A minibinder for an IclR-type helix-turn-helix protein

The target is a protein from Myxococcaceae that contains an IclR-type helix-turn-helix domain. Its binding site takes in a largely nonpolar helix face, an extended loop rich in arginine, and a basic patch of helix, strand and loop. The binder is an 89-residue miniprotein with one helix and five strands.

Target sequence: MCNPWRMSMKALGTLESKIERLVHEHLVEQQRLVKAAVERAFSVLAPAPSVAMQRRGTRVRRSSGALADLAERLLEAVQECPGETMAALAARVGEKPRALHRPMMRLKQEGRVRRAGERNATRYFPM

Starting binder: SEDELVDDIVDYVIYQADLPDLDTITDEYSSIDADGDLVWYRSLTDEDGNVVQMLIVNYAEDSFRVYYRYESSSGEEQVGIMDVTEDDL

Predicted starting complex, target first:
């Protein structure tokens, strides 16, 4: 009952290619559905600007000076405790996690930290 | 405050979606949808010309659904839907 050709390397590679194609087709369809849902949301939920809207002028989000100081404190915490979550790092820095998202993004953009994982399970490492 | 909460949600989404730090809000408003839920709109950009638009629906006391569409200055697009809670922030 041993047939070395029952699952040849060509047949196995062909199966892998079919699976890869099916996964790709599913991901493309999923992305199409998300895009359609987002476009519907903007068309329905973003009413005409002239109707009862509270508009404000252009503004810059949060001071860059305080951001730089906080980013350096955060980097020190990442260097001391590699592989910790944002919640753990926030506790060490003495800040709320919500205050650290932009500082962390700055460090990542500067190539000084990297992250692995998703959402609140994301872990941070020095580069 | 409400403005601080919405800014925190925007920061979280930019961070989670791995978008550039779009530091300038170019348009913002609030409204109420057909279900009576609060909705916030934000359009943000940076000096490079990247743009994101967000609609934030407060569908439960501590829960938000964020619809976003991003376009880079080079024309790269990213679109998504993200559920955020106050505990995520």
């Amino acid at each position: 009952m041993c047939n070395p050709w029952r699952m040849s390397m060509k047949a196995l590679g062909t199966l892998e290619s079919k699976i890869e194609r099916l996964v790709h087709e599913h991901l493309v369809e999923q992305q199409r559905l998300v895009k359609a849902a987002v476009e519907r949301a903007f068309s329905v939920l973003a009413p005409a600007p002239s109707v009862a809207m509270q508009r404000r002028g252009t503004r810059v989000r949060r001071s860059s000076g305080a951001l730089a100081d906080l980013a350096e404190r955060l980097l020190e915490a990442v260097q001391e405790c590699p592989g910790e979550t944002m919640a753990a790092l926030a506790a060490r820095v003495g800040e709320k996690p919500r205050a650290l998202h932009r500082p962390m993004m700055r460090l990542k953009q500067e190539g000084r930290v990297r992250r692995a994982g998703e959402r609140n399970a994301t872990r941070y490492f020095p580069m | 405050s409400e403005d601080e909460l919405v800014d925190d949600i925007v920061d979280y989404v930019i961070y989670q979606a791995d978008l550039p730090d779009l530091d300038t809000i170019t348009d913002e408003y609030s409204s109420i949808d057909a279900d009576g839920d609060l909705v916030w709109y934000r359009s943000l950009t940076d000096e490079d010309g990247n743009v994101v638009q967000m609609l934030i629906v407060n569908y439960a006391e501590d829960s938000f659904r964020v619809y976003y569409r991003y376009e880079s200055s080079s024309g790269e697009e990213q679109v998504g839907i993200m559920d955020v809670t106050e505990d995520d922030l």

All structures here are computed rather than measured, as is every verdict on whether binding rises, falls or holds. Each variant edits the baseline, the best binder so far, and is compared with it.

The first variant changes glutamate 4 to aspartate and arginine 69 to glutamine. Glu4, in the binder's helix, has no stable contact, while Arg69, in strand 4, rests on the target's Phe42. The pair seems to leave predicted affinity intact and is not kept. Asp4 is equally free, and Gln69 lies against the target's Val38 and Phe42, suggesting that this packing needs no positive charge.

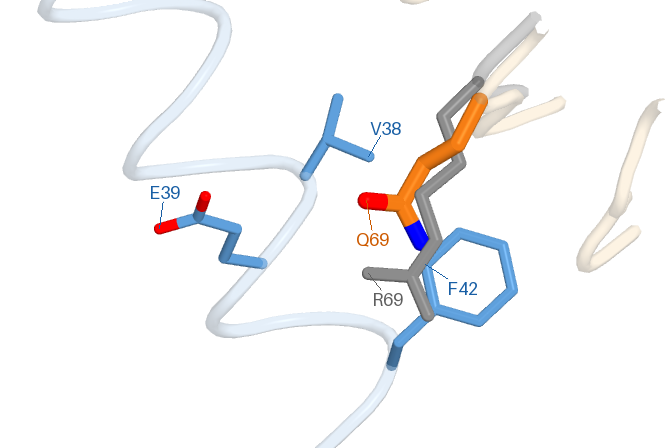
Arginine 69 to glutamine beside the target's Val38, Glu39 and Phe42, with the old side chain gray, the new one orange and target residues blue. In every panel, a dashed line is a polar contact in that particular model; some don't hold up in repeat predictions, and the text doesn't count them.

The next edit is aspartate 88 to glutamate, in the binder's tail, where Asp88 forms a salt bridge with the target's Arg119. Were the binder to take on this edit, the predicted result would be improved binding, so it enters the baseline. Glu88 makes the same bridge, and its extra methylene may let it reach the arginine more comfortably.

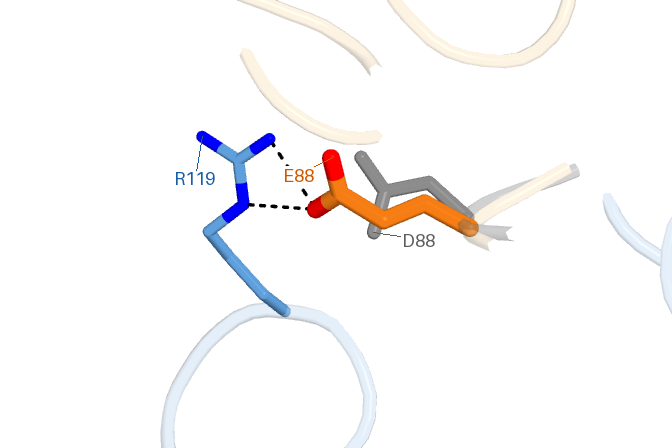
Aspartate 88 to glutamate beside the target's Arg119.

Leucine 22 to phenylalanine alters a binder loop residue that has a backbone hydrogen bond to the target's Arg61. Judged against the baseline, it confers improved predicted binding and is carried forward. Phe22 keeps that bond, while the binder's Tyr29, Ser30 and Ser31 gain contacts with the target's Ala52, Met53 and Pro47, respectively. The ring adds no contact itself, so it may act indirectly, by settling strand 1.

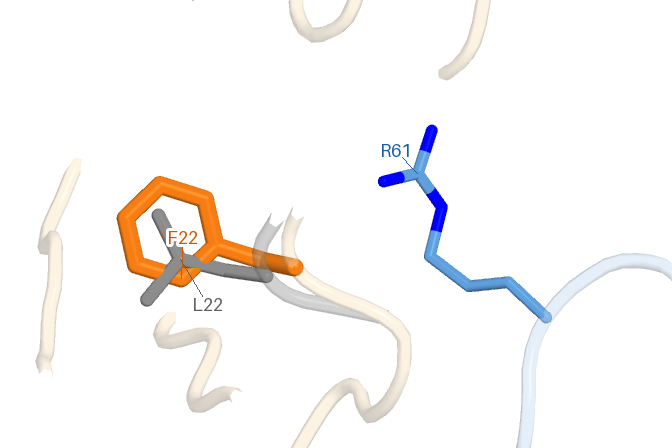
Leucine 22 to phenylalanine beside the target's Arg61.

Arginine 42 to serine, in strand 2, removes a positive charge lying near the target's Arg56 and Arg59. It yields a binder predicted to grip about as firmly as the baseline, which stays. Ser42 has no lasting contact, and hydrogen bonds along strand 1 rearrange. The apparent repulsion probably costs little, perhaps because nearby binder acids offset it.

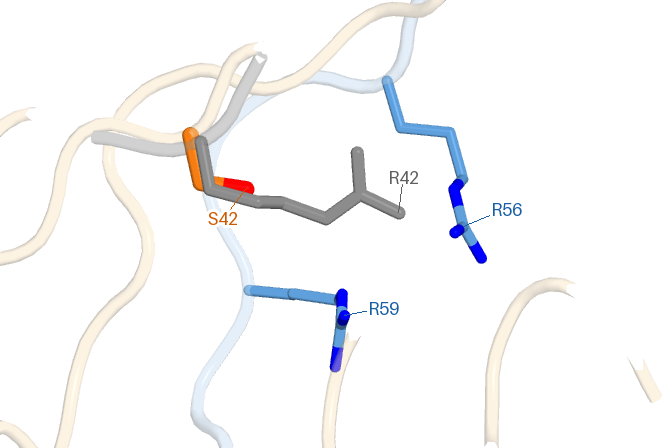
Arginine 42 to serine beside the target's Arg56 and Arg59.

Another variant combines tyrosine 12 to histidine with isoleucine 32 to tyrosine. Tyr12, in the helix, lies against the target's His101 and hydrogen bonds to its Arg119; Ile32, in strand 1, touches its Met53. The edits yield a far looser predicted binder and are dropped. Both packing contacts survive, but His12 lacks the hydrogen bond, and the binder's Asp7 loses its salt bridge to the target's Arg59. A shorter ring may anchor the helix poorly, though Tyr32 could share the blame.

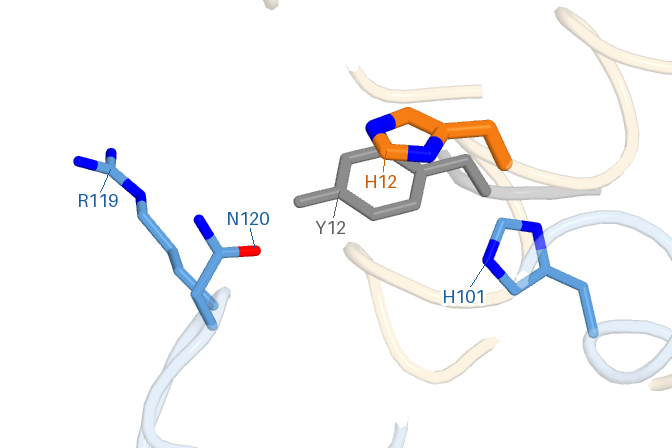
Tyrosine 12 to histidine beside the target's His101, Arg119 and Asn120.

Arginine 69 to lysine replaces a residue that, in this baseline, both rests on the target's Phe42 and pairs with its Glu39. The edit appears to preserve computed affinity and is not adopted. Lys69 keeps both interactions and reaches the target's Val38, so one long cation seems to serve as well as the other.

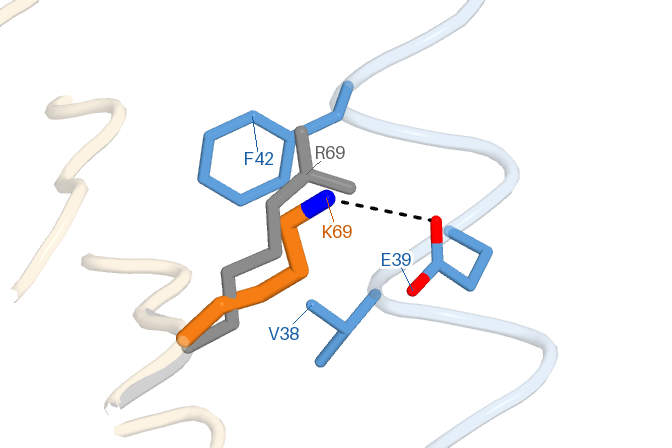
Arginine 69 to lysine beside the target's Val38, Glu39 and Phe42.

Aspartate 33 to lysine comes together with valine 39 to phenylalanine, in strands 1 and 2. Asp33 lies against the target's Leu45, which Val39 only grazes. Taking on both would bring a predicted loss of binding, so the baseline stands. Neither new residue holds a contact, and the binder's Asp3 and Asp7 lose their bridges to the target's Arg56 and Arg59, although bridges form to its Arg62. Added positive charge or an ill-fitting ring could be responsible.

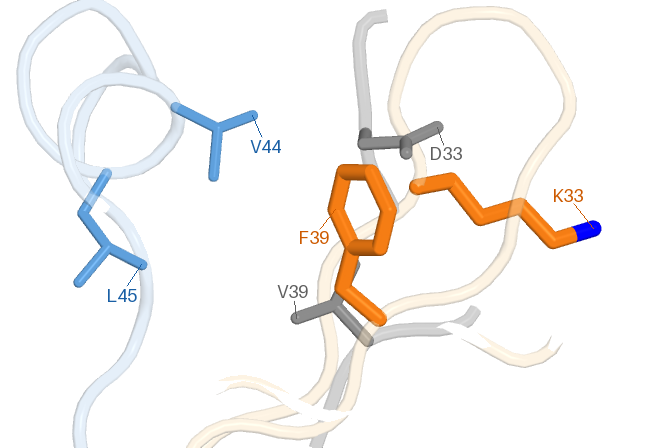
Aspartate 33 to lysine and valine 39 to phenylalanine beside the target's Val44 and Leu45.

The next variant pairs leucine 55 to phenylalanine with tyrosine 68 to arginine. Leu55, in strand 3, sits on the target's Phe42 and Leu45, while Tyr68, in strand 4, brushes its Val38 and Phe42. Against the baseline, the pair confers better predicted binding, and both edits are kept. Phe55 extends to the target's Ala46, the binder's Val57 and Val79 gain packing on the same helix, and Arg68 remains marginal. Fuller coverage of this nonpolar face is a plausible cause, but neither edit is tested alone.

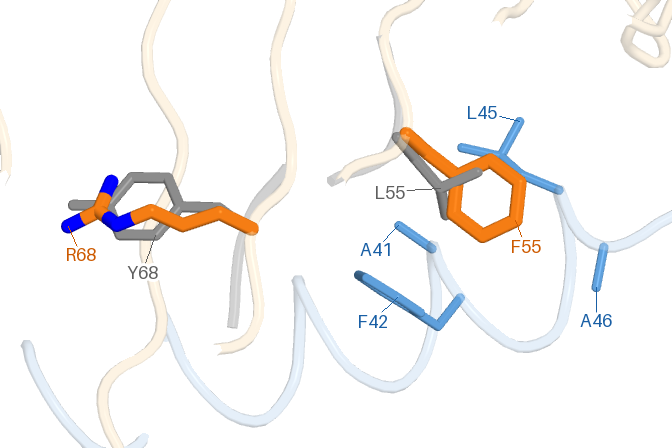
Leucine 55 to phenylalanine and tyrosine 68 to arginine beside the target's Ala41, Phe42, Leu45 and Ala46.

Methionine 82 to leucine and aspartate 83 to glutamate alter neighbors in strand 5. Met82 leans on the target's Arg119, and Asp83 has a backbone hydrogen bond to it. The resulting binder is expected to hold about as firmly as the baseline and is set aside. Glu83 keeps the bond, as befits a main-chain contact. Leu82 scarcely reaches the arginine and the binder's Tyr12 loses its hydrogen bond to it, apparently at little net cost.

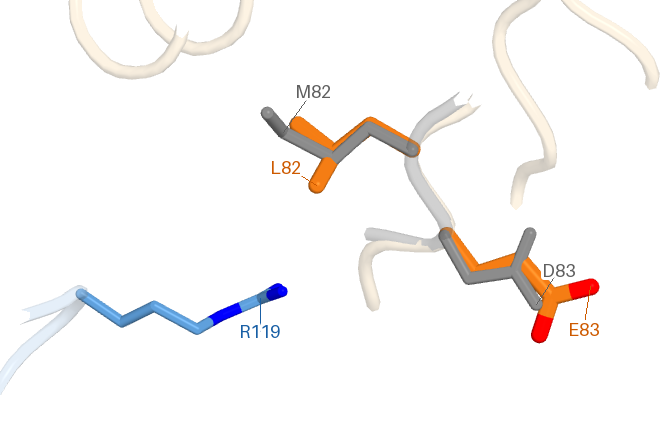
Methionine 82 to leucine and aspartate 83 to glutamate beside the target's Arg119.

Tyrosine 15 to leucine is combined with arginine 69 to glutamate. Tyr15, in the helix, packs against the target's His101, Met104 and Met105, and both touches and hydrogen bonds to its Arg115 and Tyr124; Arg69 rests on its Phe42. The edits yield a tighter predicted binder, which becomes the baseline. Glu69 stays on Phe42, while Leu15 keeps the histidine, the methionines and a backbone bond to Arg115. The binder's Asp11, Tyr12 and Gln16 gain contacts with the target's Met105, Asn120 and Arg115, respectively. A smaller side chain may seat the helix better, though the variant does not separate the edits.

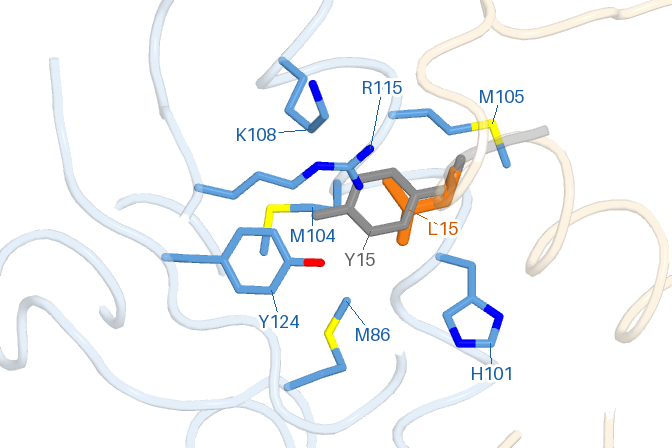
Tyrosine 15 to leucine beside the target's His101, Met104, Met105, Arg115 and Tyr124.

Tyrosine 67 to leucine accompanies glutamate 88 to tyrosine. Tyr67, in strand 4, covers the target's Ala41, Phe42 and Leu45, and Glu88 bridges to its Arg119 and touches its Asn120. The pair seems to diminish predicted affinity greatly and is discarded. Leu67 meets only the target's Val38, and Tyr88 makes glancing contacts with no salt bridge. Either the lost aromatic cover or the lost charge could account for the drop.

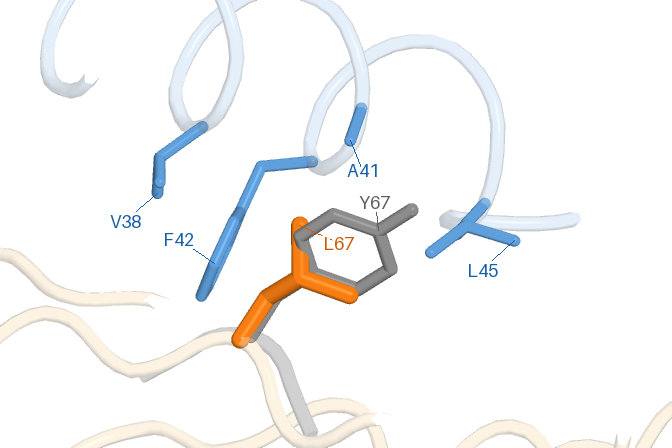
Tyrosine 67 to leucine beside the target's Val38, Ala41, Phe42 and Leu45.

In another variant, the edits are tyrosine 12 to asparagine and methionine 82 to tyrosine. Tyr12 touches the target's His101 and now hydrogen bonds to the backbone of its Asn120, while Met82 lies along its Arg119. Adopting both would cause a large predicted loss of binding, so neither is kept. Asn12 retains only the histidine contact, Tyr82 hardly meets Arg119, and the binder's Gln16, Asp83 and Glu88 all lose their bonds to that arginine. Like histidine, asparagine may be too short at position 12, although the bulky Tyr82 could also disturb this network.

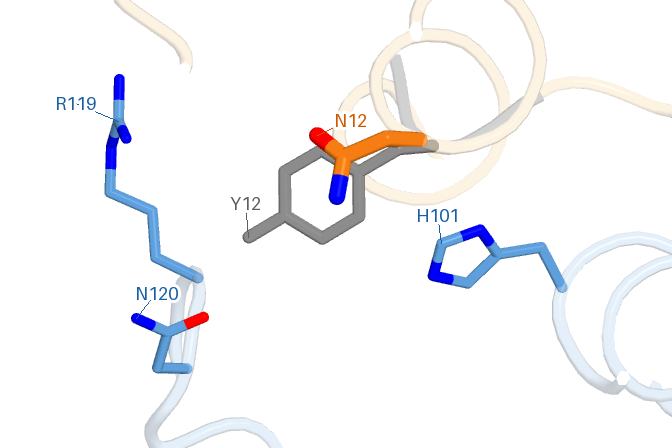
Tyrosine 12 to asparagine beside the target's His101, Arg119 and Asn120.

Aspartate 23 to tryptophan falls at the start of strand 1, where Asp23 pairs backbone to backbone with the target's Arg61. Relative to the baseline, it confers much weaker predicted binding and is rejected. The binder shifts on the target, and Trp23 instead makes a backbone hydrogen bond to the target's Arg102. Salt bridges rearrange, with those from the binder's Asp3, Asp18 and Asp21 to the target's Arg56, Arg115 and Arg102 disappearing. The large, uncharged indole probably does not suit the original strand pairing.

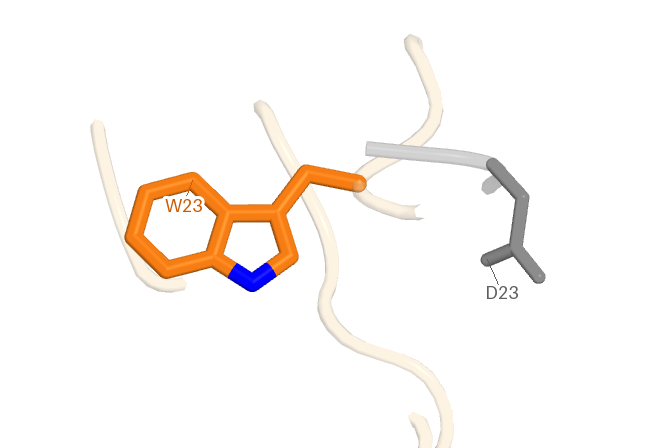
Aspartate 23 to tryptophan, with the old binder laid onto the new pose and no target residue near enough to draw.

Glutamate 69 to arginine is joined by glutamate 86 to leucine. Glu69 rests on the target's Phe42, and Glu86, in the tail, skims its Arg98. This binder is predicted to grip about as firmly as the baseline, which is retained. Arg69 keeps the packing and pairs with the target's Glu39, while Leu86 stays peripheral. Position 69 seems indifferent to charge, which hints that Leu15 supplied the earlier gain.

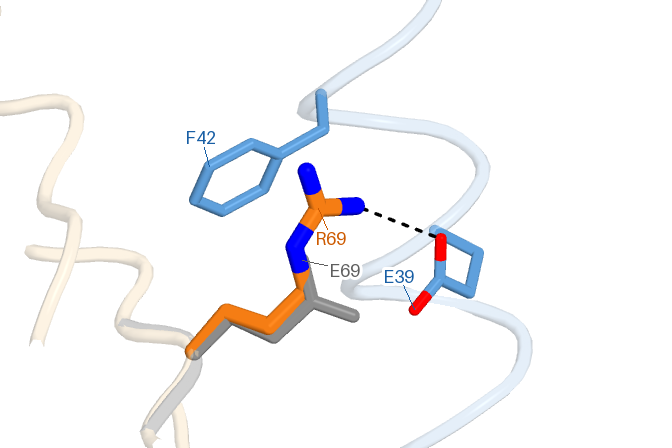
Glutamate 69 to arginine beside the target's Glu39 and Phe42.

Isoleucine 25 to threonine changes a strand 1 residue that pairs with the backbone of the target's Arg59 and packs against its Arg59 and Arg61. The edit yields a binder predicted to match the baseline and is not carried forward. Thr25 gives up Arg61 but keeps the rest. Both residues are beta-branched and suit a strand, so backbone pairing may matter more here than nonpolar bulk.

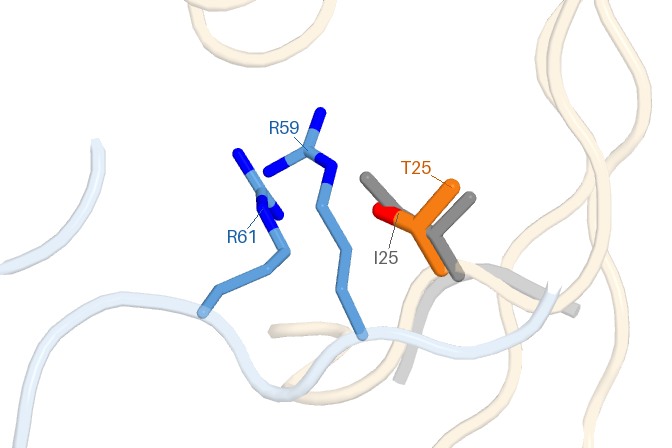
Isoleucine 25 to threonine beside the target's Arg59 and Arg61.

Glutamine 16 to glutamate is paired with glutamate 88 to arginine. Gln16, in the helix, hydrogen bonds to the target's Arg115 and Arg119 and packs on the latter; Glu88 bridges to Arg119 and touches the target's Asn120. The pair appears to lower predicted affinity and is dropped. Glu16 forms a salt bridge with Arg115, but both positions let go of Arg119, as does the binder's Met82. Glutamate cannot donate hydrogen bonds as an amide does, and Arg88 brings a like charge, so either may contribute.

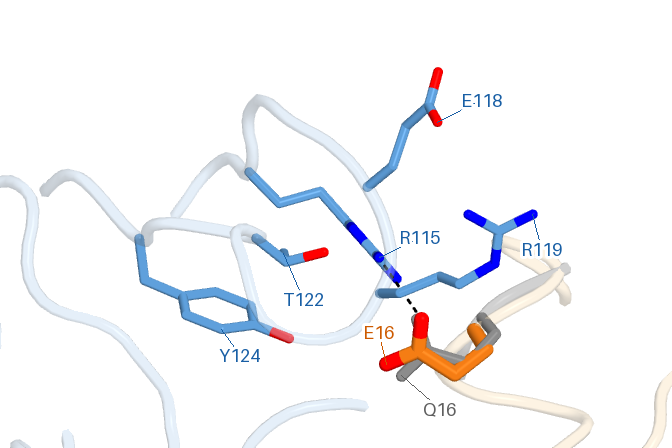
Glutamine 16 to glutamate beside the target's Arg115, Glu118, Arg119, Thr122 and Tyr124.

The best design carries Leu15, Phe22, Phe55, Arg68, Glu69 and Glu88. It is predicted to bind far better than the starting binder, with a confidently modelled interface.

Final binder: SEDELVDDIVDYVILQADLPDFDTITDEYSSIDADGDLVWYRSLTDEDGNVVQMFIVNYAEDSFRVYREYESSSGEEQVGIMDVTEDEL

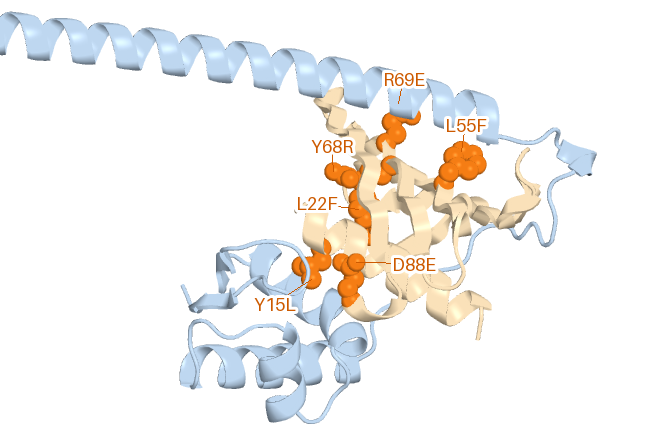
The whole final complex, with the target pale blue, the binder pale orange and side chains that differ from the start as orange spheres.

On the target's nonpolar helix, from Val34 to Ala46, the predictions favor broad hydrophobic cover, supplied by the binder's Phe55 and Tyr67 with Val57, Val79 and Ile81 around them. Binder position 69 accepts long side chains of either charge or none.

Along the target's arginine-rich loop, they favor backbone pairing through binder positions 23, 25, 28 and 30, supported by acids such as Asp3, Asp7, Asp27 and Glu28. Phenylalanine is preferred to leucine at 22, and either isoleucine or threonine serves at 25.

At the basic patch, they favor the binder's Leu15 against the target's methionines, Tyr12 reaching past the target's His101, and Gln16 and Glu88 holding its Arg119. The clearest thing to avoid is tryptophan at 23. Shorter residues at 12, leucine at 67, loss of the acid at 88, and lysine at 33 with phenylalanine at 39 also accompany weaker predicted binding, though that evidence comes only from paired edits.